Biochemist: What is the target?

Structural biologist: It is the sulfur carrier subunit of molybdopterin synthase from Pseudoalteromonas, possibly just one domain of it. The binder is an antibody Fv. All structures and binding verdicts here are computed, and none rests on an experiment.

Biochemist: The target sequence is: MNKILFFAQLRERLECENVLIDVSGLSVSELREFLAQKNEHWKTWILDKDVLVAINQTLAAGDSRIESGDEIAMFPPVTGG

The starting antibody, numbered sequentially along each chain, is: VH: EVQLVQSGAEVKKPGASVKVSCKASGYTFTNYILYWVRQAPGQGLEWIGEIFPKAGHTNFNEKFKSRATLTVDTSTSTAYLELSSLRSEDTAVYYCARIGEDTYWGQGTLVTVSS VL: DIQMTQSPSSLSASVGDRVTITCKASQNVKRVLAWFQQKPGKAPKGLIRSASTLESGVPSRFSGSGSGTDFTLTISSLQPEDFATYYCQQDLYIPSTFGQGTKVEIK

Computed backbone of the complex, before any changes:
Amino acid sequence: MNKILFFAQLRERLECENVLIDVSGLSVSELREFLAQKNEHWKTWILDKDVLVAINQTLAAGDSRIESGDEIAMFPPVTGG
Amino acid sequence: EVQLVQSGAEVKKPGASVKVSCKASGYTFTNYILYWVRQAPGQGLEWIGEIFPKAGHTNFNEKFKSRATLTVDTSTSTAYLELSSLRSEDTAVYYCARIGEDTYWGQGTLVTVSS
Amino acid sequence: DIQMTQSPSSLSASVGDRVTITCKASQNVKRVLAWFQQKPGKAPKGLIRSASTLESGVPSRFSGSGSGTDFTLTISSLQPEDFATYYCQQDLYIPSTFGQGTKVEIK
Repeated sequence: MNKILFFAQLRERLECENVLIDVSGLSVSELREFLAQKNEHWKTWILDKDVLVAINQTLAAGDSRIESGDEIAMFPPVTGG
Repeated sequence: EVQLVQSGAEVKKPGASVKVSCKASGYTFTNYILYWVRQAPGQGLEWIGEIFPKAGHTNFNEKFKSRATLTVDTSTSTAYLELSSLRSEDTAVYYCARIGEDTYWGQGTLVTVSS
Repeated sequence: DIQMTQSPSSLSASVGDRVTITCKASQNVKRVLAWFQQKPGKAPKGLIRSASTLESGVPSRFSGSGSGTDFTLTISSLQPEDFATYYCQQDLYIPSTFGQGTKVEIK
């Protein structure tokens, strides 16, 4: 079981602070695809736009694998300005 | 022309297992989640579980988790539901369905469990 | 598990009538709600996803609305081919759950 937390503009756009769902075994890139299919309203913000993902408070690459019990944070990238 | 074609009807005795296939065509099989859903005669729809073929990732309705196995063969674009320790209350039409955009359903597979 | 309760369980209406079917979730399911049509002896057919998005090829007389716990499917002008049972489904939480169905009968 995994807790997925959404922060900043992502939380506002998804209208959701967090979900509790088993996504163990997925890579970060696969997680984004999975969530977008589960909730089509989220597709623009989770899949079509850039998203930063941290696994247990450490930034993760797209090919990073999720394990059972991992806490996942998702948030928009900070861009210059 | 997305199509999901399921295997034929099955008659089983209590305690046996059944394996239902769902062959997909018309889309990139590994990119879309597949659901398995059943409908007992004269009843509503009941979700069994899901599989994401790209990762082999599965989630189950707890009711079925101890008896159901979901697998895929990506080389043939085919998904499988195996249900073990069958009982008469498992008599139903079993469907596969693709989600992720427009939904597509297989034609259904009747599984009859009788002594 | 999240219970999905549909109202009414069945209805009869005339061709041309406006038909409204409601679906209530026992918990907030955001907008992750779909509507399906099923005719006797056939597989379900998708109508609406994400509460209000019409699936491809679905006639424009079908529409969906709502969010959270209360959802509505509307058929603006009932046609003879709309005789069927209609189901709502929440898909935010596992297990995904369906309403008990609403049978629509046409004279």

Where is the site?

Structural biologist: It covers the target's helical residues from Glu30 to Trp42, with neighbouring strand and loop residues from Glu15 to Leu26. Hydrophobic side chains lie among charged ones, mostly acidic.

Biochemist: Take threonine in place of heavy-chain Ala55, a CDR-H2 residue that only grazes target Leu26 and Glu30. Does this variant enhance binding?

Structural biologist: No, it is predicted to reduce binding. Threonine rests against both residues, and light-chain Leu92 reaches target Val19, but heavy-chain Lys54 loses contact with target Glu30. The larger side chain may unsettle its neighbour.

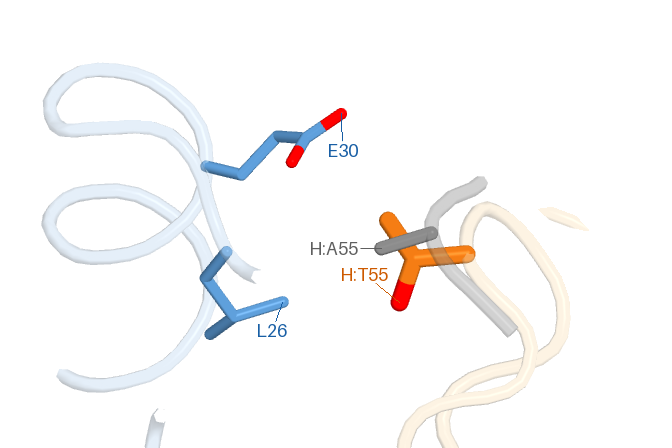
Threonine in place of heavy-chain Ala55 beside target Leu26 and Glu30, with the old side chain gray, the new one orange and target residues blue. Throughout, dashed lines are the polar contacts of just the one model drawn; a bond that most other predictions lack is treated as absent in the text.

Biochemist: Rate aspartate in place of heavy-chain Asn31, in CDR-H1, whose backbone hydrogen-bonds to target Gln37.

Structural biologist: Very harmful, by prediction. The backbone bond survives, but the new carboxylate lies near target Glu33, so repulsion is a likely cause.

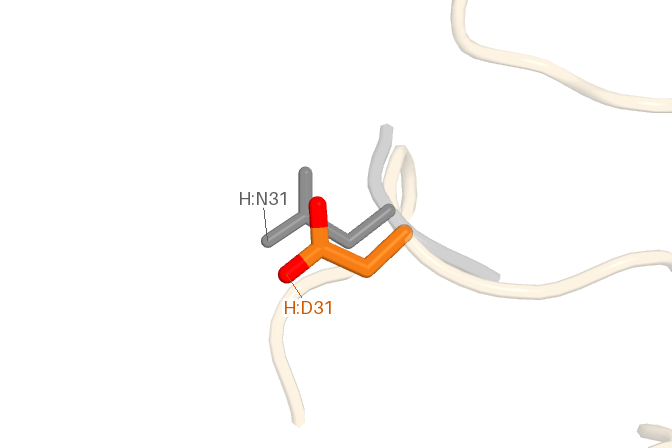
Aspartate in place of heavy-chain Asn31, with no target residue near enough to be drawn.

Biochemist: Light-chain Ile94, in CDR-L3, leans on target Ile21. With threonine in its place, does the antibody bind more or less avidly?

Structural biologist: More avidly, the prediction suggests, and this variant becomes the incumbent. The smaller, more polar threonine hardly reaches target Ile21. That hydrophobic contact seems dispensable, though losing it does not explain the gain.

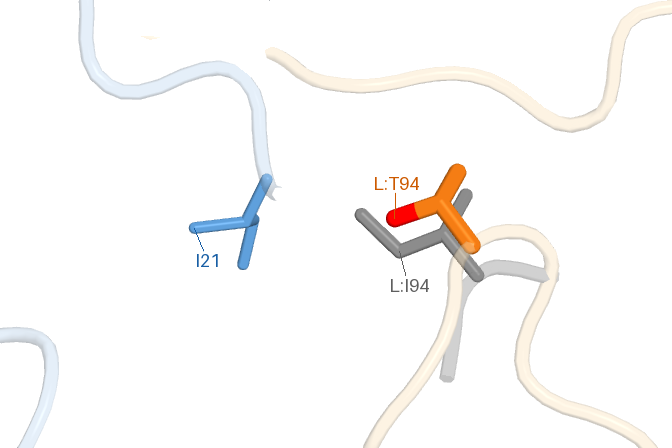
Threonine in place of light-chain Ile94, with target Ile21.

Biochemist: Does valine in place of heavy-chain Ala55, still just brushing target Leu26 and Glu30, enhance binding over the new incumbent?

Structural biologist: No, computed binding falls. Valine settles against both residues with no evident loss elsewhere, so the contacts leave the decline unexplained.

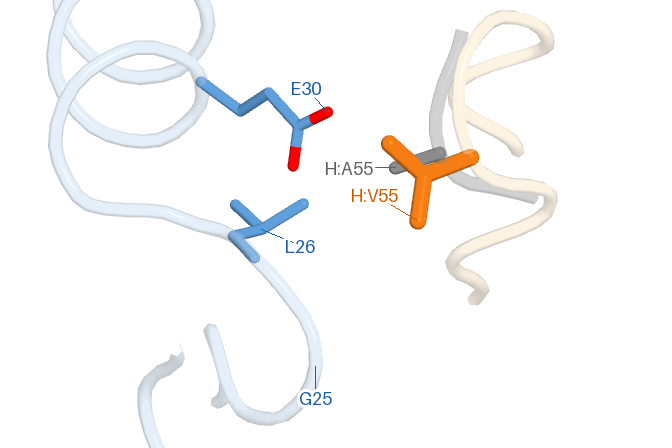
Valine in place of heavy-chain Ala55, with target Gly25, Leu26 and Glu30.

Biochemist: Rate glycine in place of heavy-chain Ile33 together with phenylalanine in place of light-chain Asp91. The isoleucine, in CDR-H1, lies against target Phe34 and Gln37 and bonds to Gln37 through its backbone. The aspartate, in CDR-L3, forms a salt bridge with target Lys38.

Structural biologist: Severely harmful, most likely: the prediction finds no reliable way to seat the antibody. A hydrophobic side chain and a complementary charge vanish together, and either loss could be responsible.

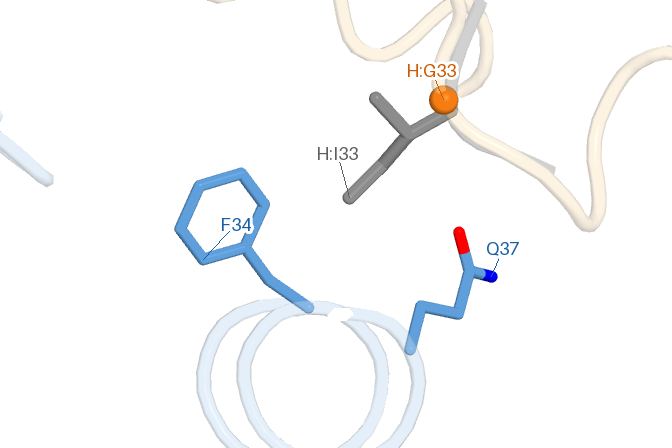
Glycine in place of heavy-chain Ile33, with target Phe34 and Gln37.

Biochemist: Consider isoleucine in place of heavy-chain Ala55 with phenylalanine in place of heavy-chain His57. The alanine skims target Leu26 and Glu30. The histidine, also in CDR-H2, hydrogen-bonds to the target backbone at Asp22 and Ser24 and touches Val23, Leu26 and Phe34. Is binding more or less avid?

Structural biologist: Far less avid, as modelled. Isoleucine meets target Glu30, and phenylalanine keeps the hydrophobic contacts but has no ring nitrogens for hydrogen bonding. Heavy-chain Ile33 also loses its bond to target Gln37. The missing bonds may matter, but the substitutions cannot be judged separately.

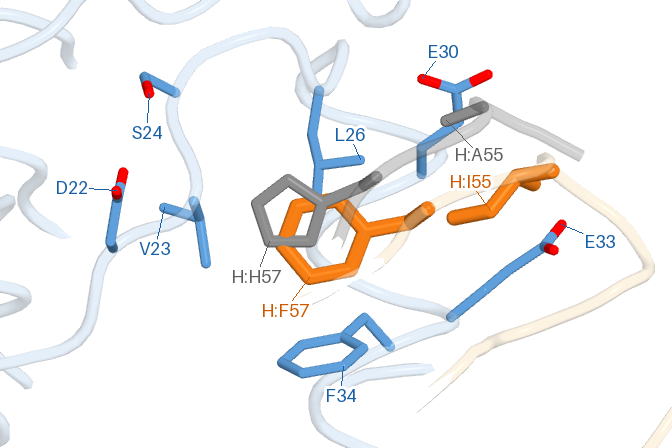
Isoleucine in place of heavy-chain Ala55 and phenylalanine in place of heavy-chain His57, with target Asp22, Val23, Ser24, Leu26, Glu30, Glu33 and Phe34.

Biochemist: Pair that same phenylalanine in place of heavy-chain His57 with glutamine in place of heavy-chain Lys54, which touches target Glu30 and forms a salt bridge with Glu33. Does this variant enhance binding?

Structural biologist: No, predicted binding drops sharply, and the antibody docks differently. Glutamine now touches target Cys16 and bonds to the backbone of Glu17 and Asn18, while phenylalanine meets target Lys38, Asn39 and Trp42. Removing both the salt bridge and the histidine's bonds plausibly leaves CDR-H2 unanchored.

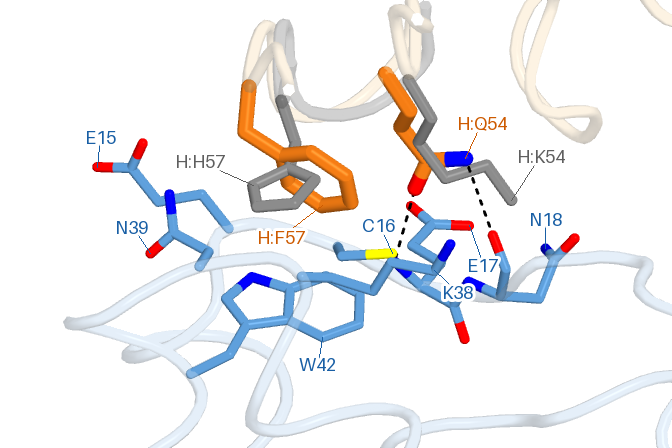
Glutamine in place of heavy-chain Lys54 and phenylalanine in place of heavy-chain His57, with the old binder laid onto the new pose beside target Glu15, Cys16, Glu17, Asn18, Lys38, Asn39 and Trp42.

Biochemist: Rate alanine in place of light-chain Asp91, the salt-bridge partner of target Lys38, on its own.

Structural biologist: Strongly harmful, the calculation suggests. Alanine scarcely reaches the lysine. Heavy-chain Tyr35 loses its hydrogen bond to that lysine, and heavy-chain Asn59 its bond to the target's Asp22 backbone. I infer that the lysine needs this negative charge, which the earlier phenylalanine also lacks.

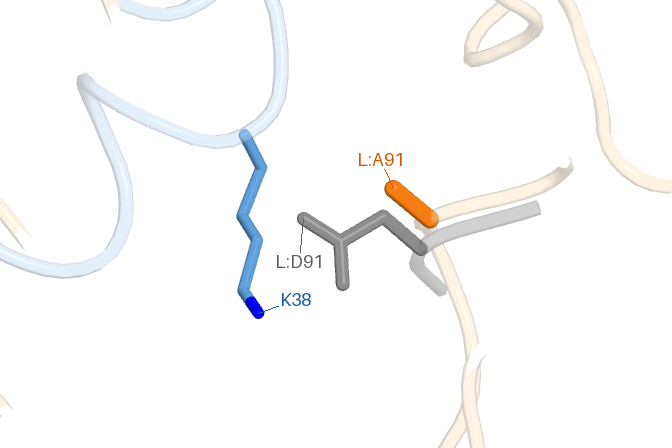
Alanine in place of light-chain Asp91, with target Lys38.

Biochemist: Heavy-chain Phe52, in CDR-H2, rests on target Glu30 and Phe34. With leucine in its place, is binding more or less avid?

Structural biologist: Much less avid, by prediction, and no trustworthy binding arrangement emerges. Leucine is hydrophobic too, so this helix surface probably needs the breadth and flatness of the ring.

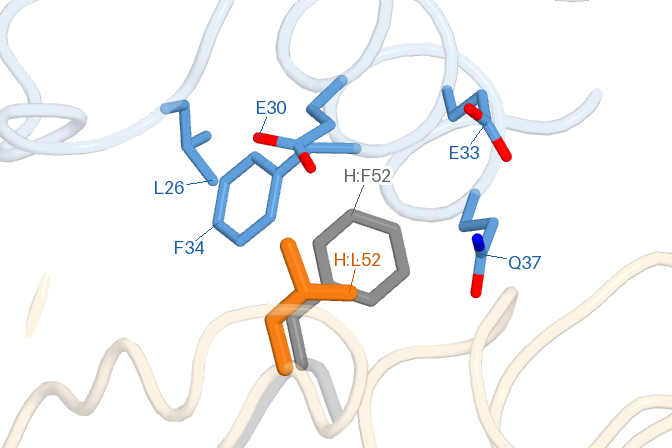
Leucine in place of heavy-chain Phe52, laid onto the earlier design's pose beside target Leu26, Glu30, Glu33, Phe34 and Gln37.

Biochemist: Combine aspartate in place of heavy-chain Asn31 with threonine in place of heavy-chain Pro53. The asparagine's backbone bonds to target Gln37, and the proline, in CDR-H2, has no lasting target contact. Does this variant enhance binding?

Structural biologist: Yes, it is predicted to, and it becomes the incumbent. Threonine also stays off the target. Aspartate keeps the backbone bond, now without the close approach to target Glu33. In the heavy chain, Thr30 gains a backbone bond to target Gln37, Phe52 reaches target Leu26, and Glu50 shifts its packing from target Phe34 to Lys38. Heavy-chain His57 lets go of target Ser24 and Phe34.

Replacing proline may let the loops resettle around the aspartate. But threonine is never tried alone, and the earlier aspartate variant lacks light-chain Thr94, so the credit stays with the pair.

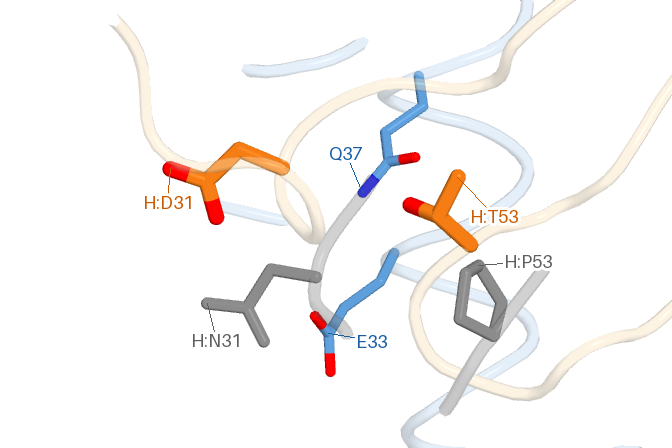
Aspartate in place of heavy-chain Asn31 and threonine in place of heavy-chain Pro53, with target Glu33 and Gln37.

Biochemist: Against this incumbent, rate valine in place of heavy-chain Ala55, which still only grazes target Leu26 and Glu30.

Structural biologist: Beneficial, the prediction says, so valine is carried forward. It sits against target Glu30, and light-chain Leu92 gains contact with target Val19. The same substitution fares worse earlier, so its value appears to depend on context, perhaps on how nearby heavy-chain Thr53 shapes the loop.

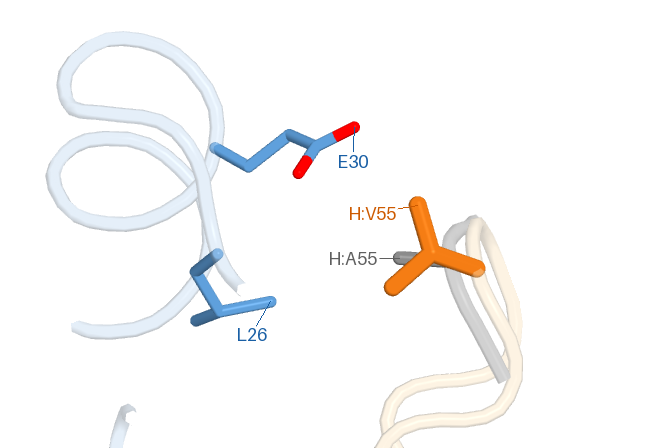
Valine in place of heavy-chain Ala55, with target Leu26 and Glu30.

Biochemist: Heavy-chain His57 now bonds to the target's Asp22 backbone and touches Val23 and Leu26. With leucine in its place, is binding more or less avid?

Structural biologist: Far less avid, as computed. Leucine keeps the hydrophobic contacts, but both this position and heavy-chain Asn59 lose their bonds to target Asp22. Light-chain Thr53 and Leu92 also leave target His41 and Val19, respectively. As the phenylalanine variants hint, this spot seems to need hydrogen bonding as well as bulk.

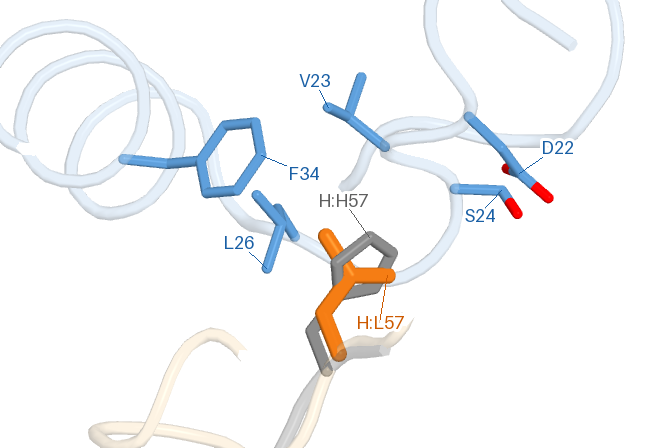
Leucine in place of heavy-chain His57, with target Asp22, Val23, Ser24, Leu26 and Phe34.

Biochemist: Light-chain Arg49, a framework residue, lies against target Glu40 and forms a salt bridge with it. Does serine in its place enhance binding?

Structural biologist: No, predicted binding is essentially unaltered, and the incumbent stays. Serine makes no persistent contact, and heavy-chain Tyr35 loses its bond to target Lys38. Heavy-chain Glu101 gains a backbone hydrogen bond with target Glu40, though their like charges draw close. That bond may compensate, or the salt bridge may simply contribute little.

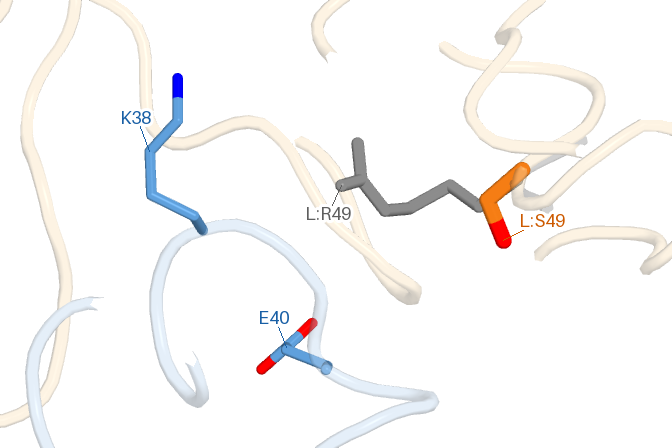
Serine in place of light-chain Arg49, with target Lys38 and Glu40.

Biochemist: Rate isoleucine in place of heavy-chain Tyr32, a CDR-H1 residue that just brushes target Gln37.

Structural biologist: Very harmful, according to the prediction. Isoleucine brushes that glutamine too, but its surroundings change. Heavy-chain Ile33 loses its bond to target Gln37, and heavy-chain Phe52 leaves target Leu26 and Glu30. Heavy-chain Asp31 and Glu101 come near the like charges of target Glu33 and Glu40, respectively. The tyrosine probably supports the loops that make the contacts.

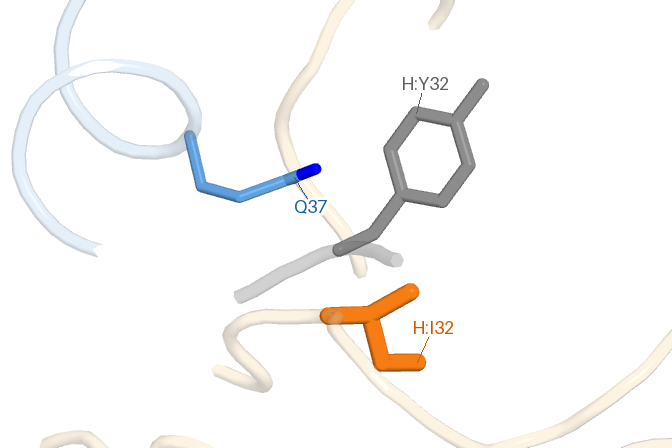
Isoleucine in place of heavy-chain Tyr32, with target Gln37.

Biochemist: Heavy-chain Asn59, in CDR-H2, bonds to the target's Asp22 backbone. With tyrosine in its place, is binding more or less avid?

Structural biologist: Much less avid, the modelling indicates. Tyrosine keeps that bond and adds contact with target Ile21, Asp22 and Phe34. Light-chain Val32 and Tyr93 reach target Asn39 and Val19, respectively, and heavy-chain Glu101 gains a backbone bond with target Glu40. However, heavy-chain Tyr35 loses its bond to target Lys38, heavy-chain Glu50 its packing there, and heavy-chain His57 its contact with target Val23. The bulky ring may push its neighbours out of position.

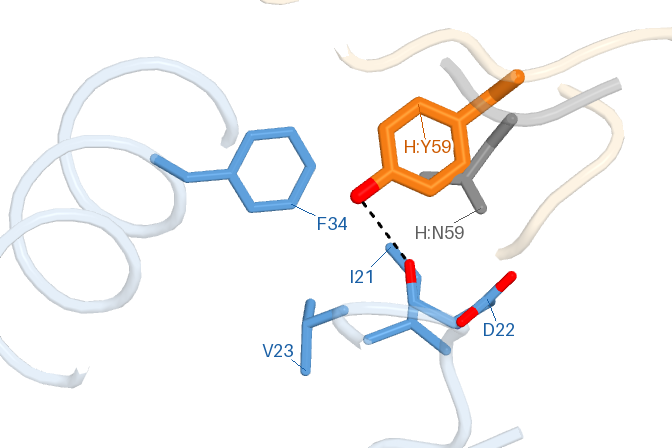
Tyrosine in place of heavy-chain Asn59, with target Ile21, Asp22, Val23 and Phe34.

Biochemist: Which design comes out best overall?

Structural biologist: The one carrying light-chain Thr94 and heavy-chain Asp31, Thr53 and Val55. Its interface is modelled with confidence, and its predicted binding is far better than at the start.

Its sequence is: VH: EVQLVQSGAEVKKPGASVKVSCKASGYTFTDYILYWVRQAPGQGLEWIGEIFTKVGHTNFNEKFKSRATLTVDTSTSTAYLELSSLRSEDTAVYYCARIGEDTYWGQGTLVTVSS VL: DIQMTQSPSSLSASVGDRVTITCKASQNVKRVLAWFQQKPGKAPKGLIRSASTLESGVPSRFSGSGSGTDFTLTISSLQPEDFATYYCQQDLYTPSTFGQGTKVEIK

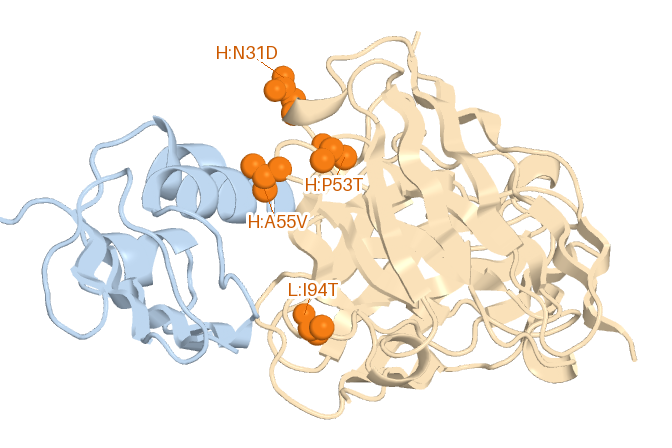
The final complex, with the target pale blue, the binder pale orange and side chains that differ from the start as orange spheres.

Biochemist: So what does this target want from a binder?

Structural biologist: The predictions favor acidic partners for target Lys38, supplied by light-chain Asp91 and heavy-chain Glu50. They favor an aromatic ring at heavy-chain 52 over the target's Phe34 surface, and compact hydrogen-bonding residues, heavy-chain His57 and Asn59, at the target's Asp22 backbone. The best design also holds target Gln37 through the CDR-H1 backbone, apparently braced by heavy-chain Tyr32. It keeps heavy-chain Ile33 on target Phe34 and heavy-chain Lys54 on target Glu33, though neither is tested alone.

Light-chain 94 does better with threonine than isoleucine, and light-chain Arg49 looks replaceable. Heavy-chain Asp31 and Val55 are favored only in designs that also carry heavy-chain Thr53. The predictions argue against bringing an acid close to target Glu33, neutralizing light-chain 91, trading the aromatic rings at heavy-chain 32 or 52 for aliphatic side chains, putting a purely hydrophobic residue at heavy-chain 57, or crowding heavy-chain 59.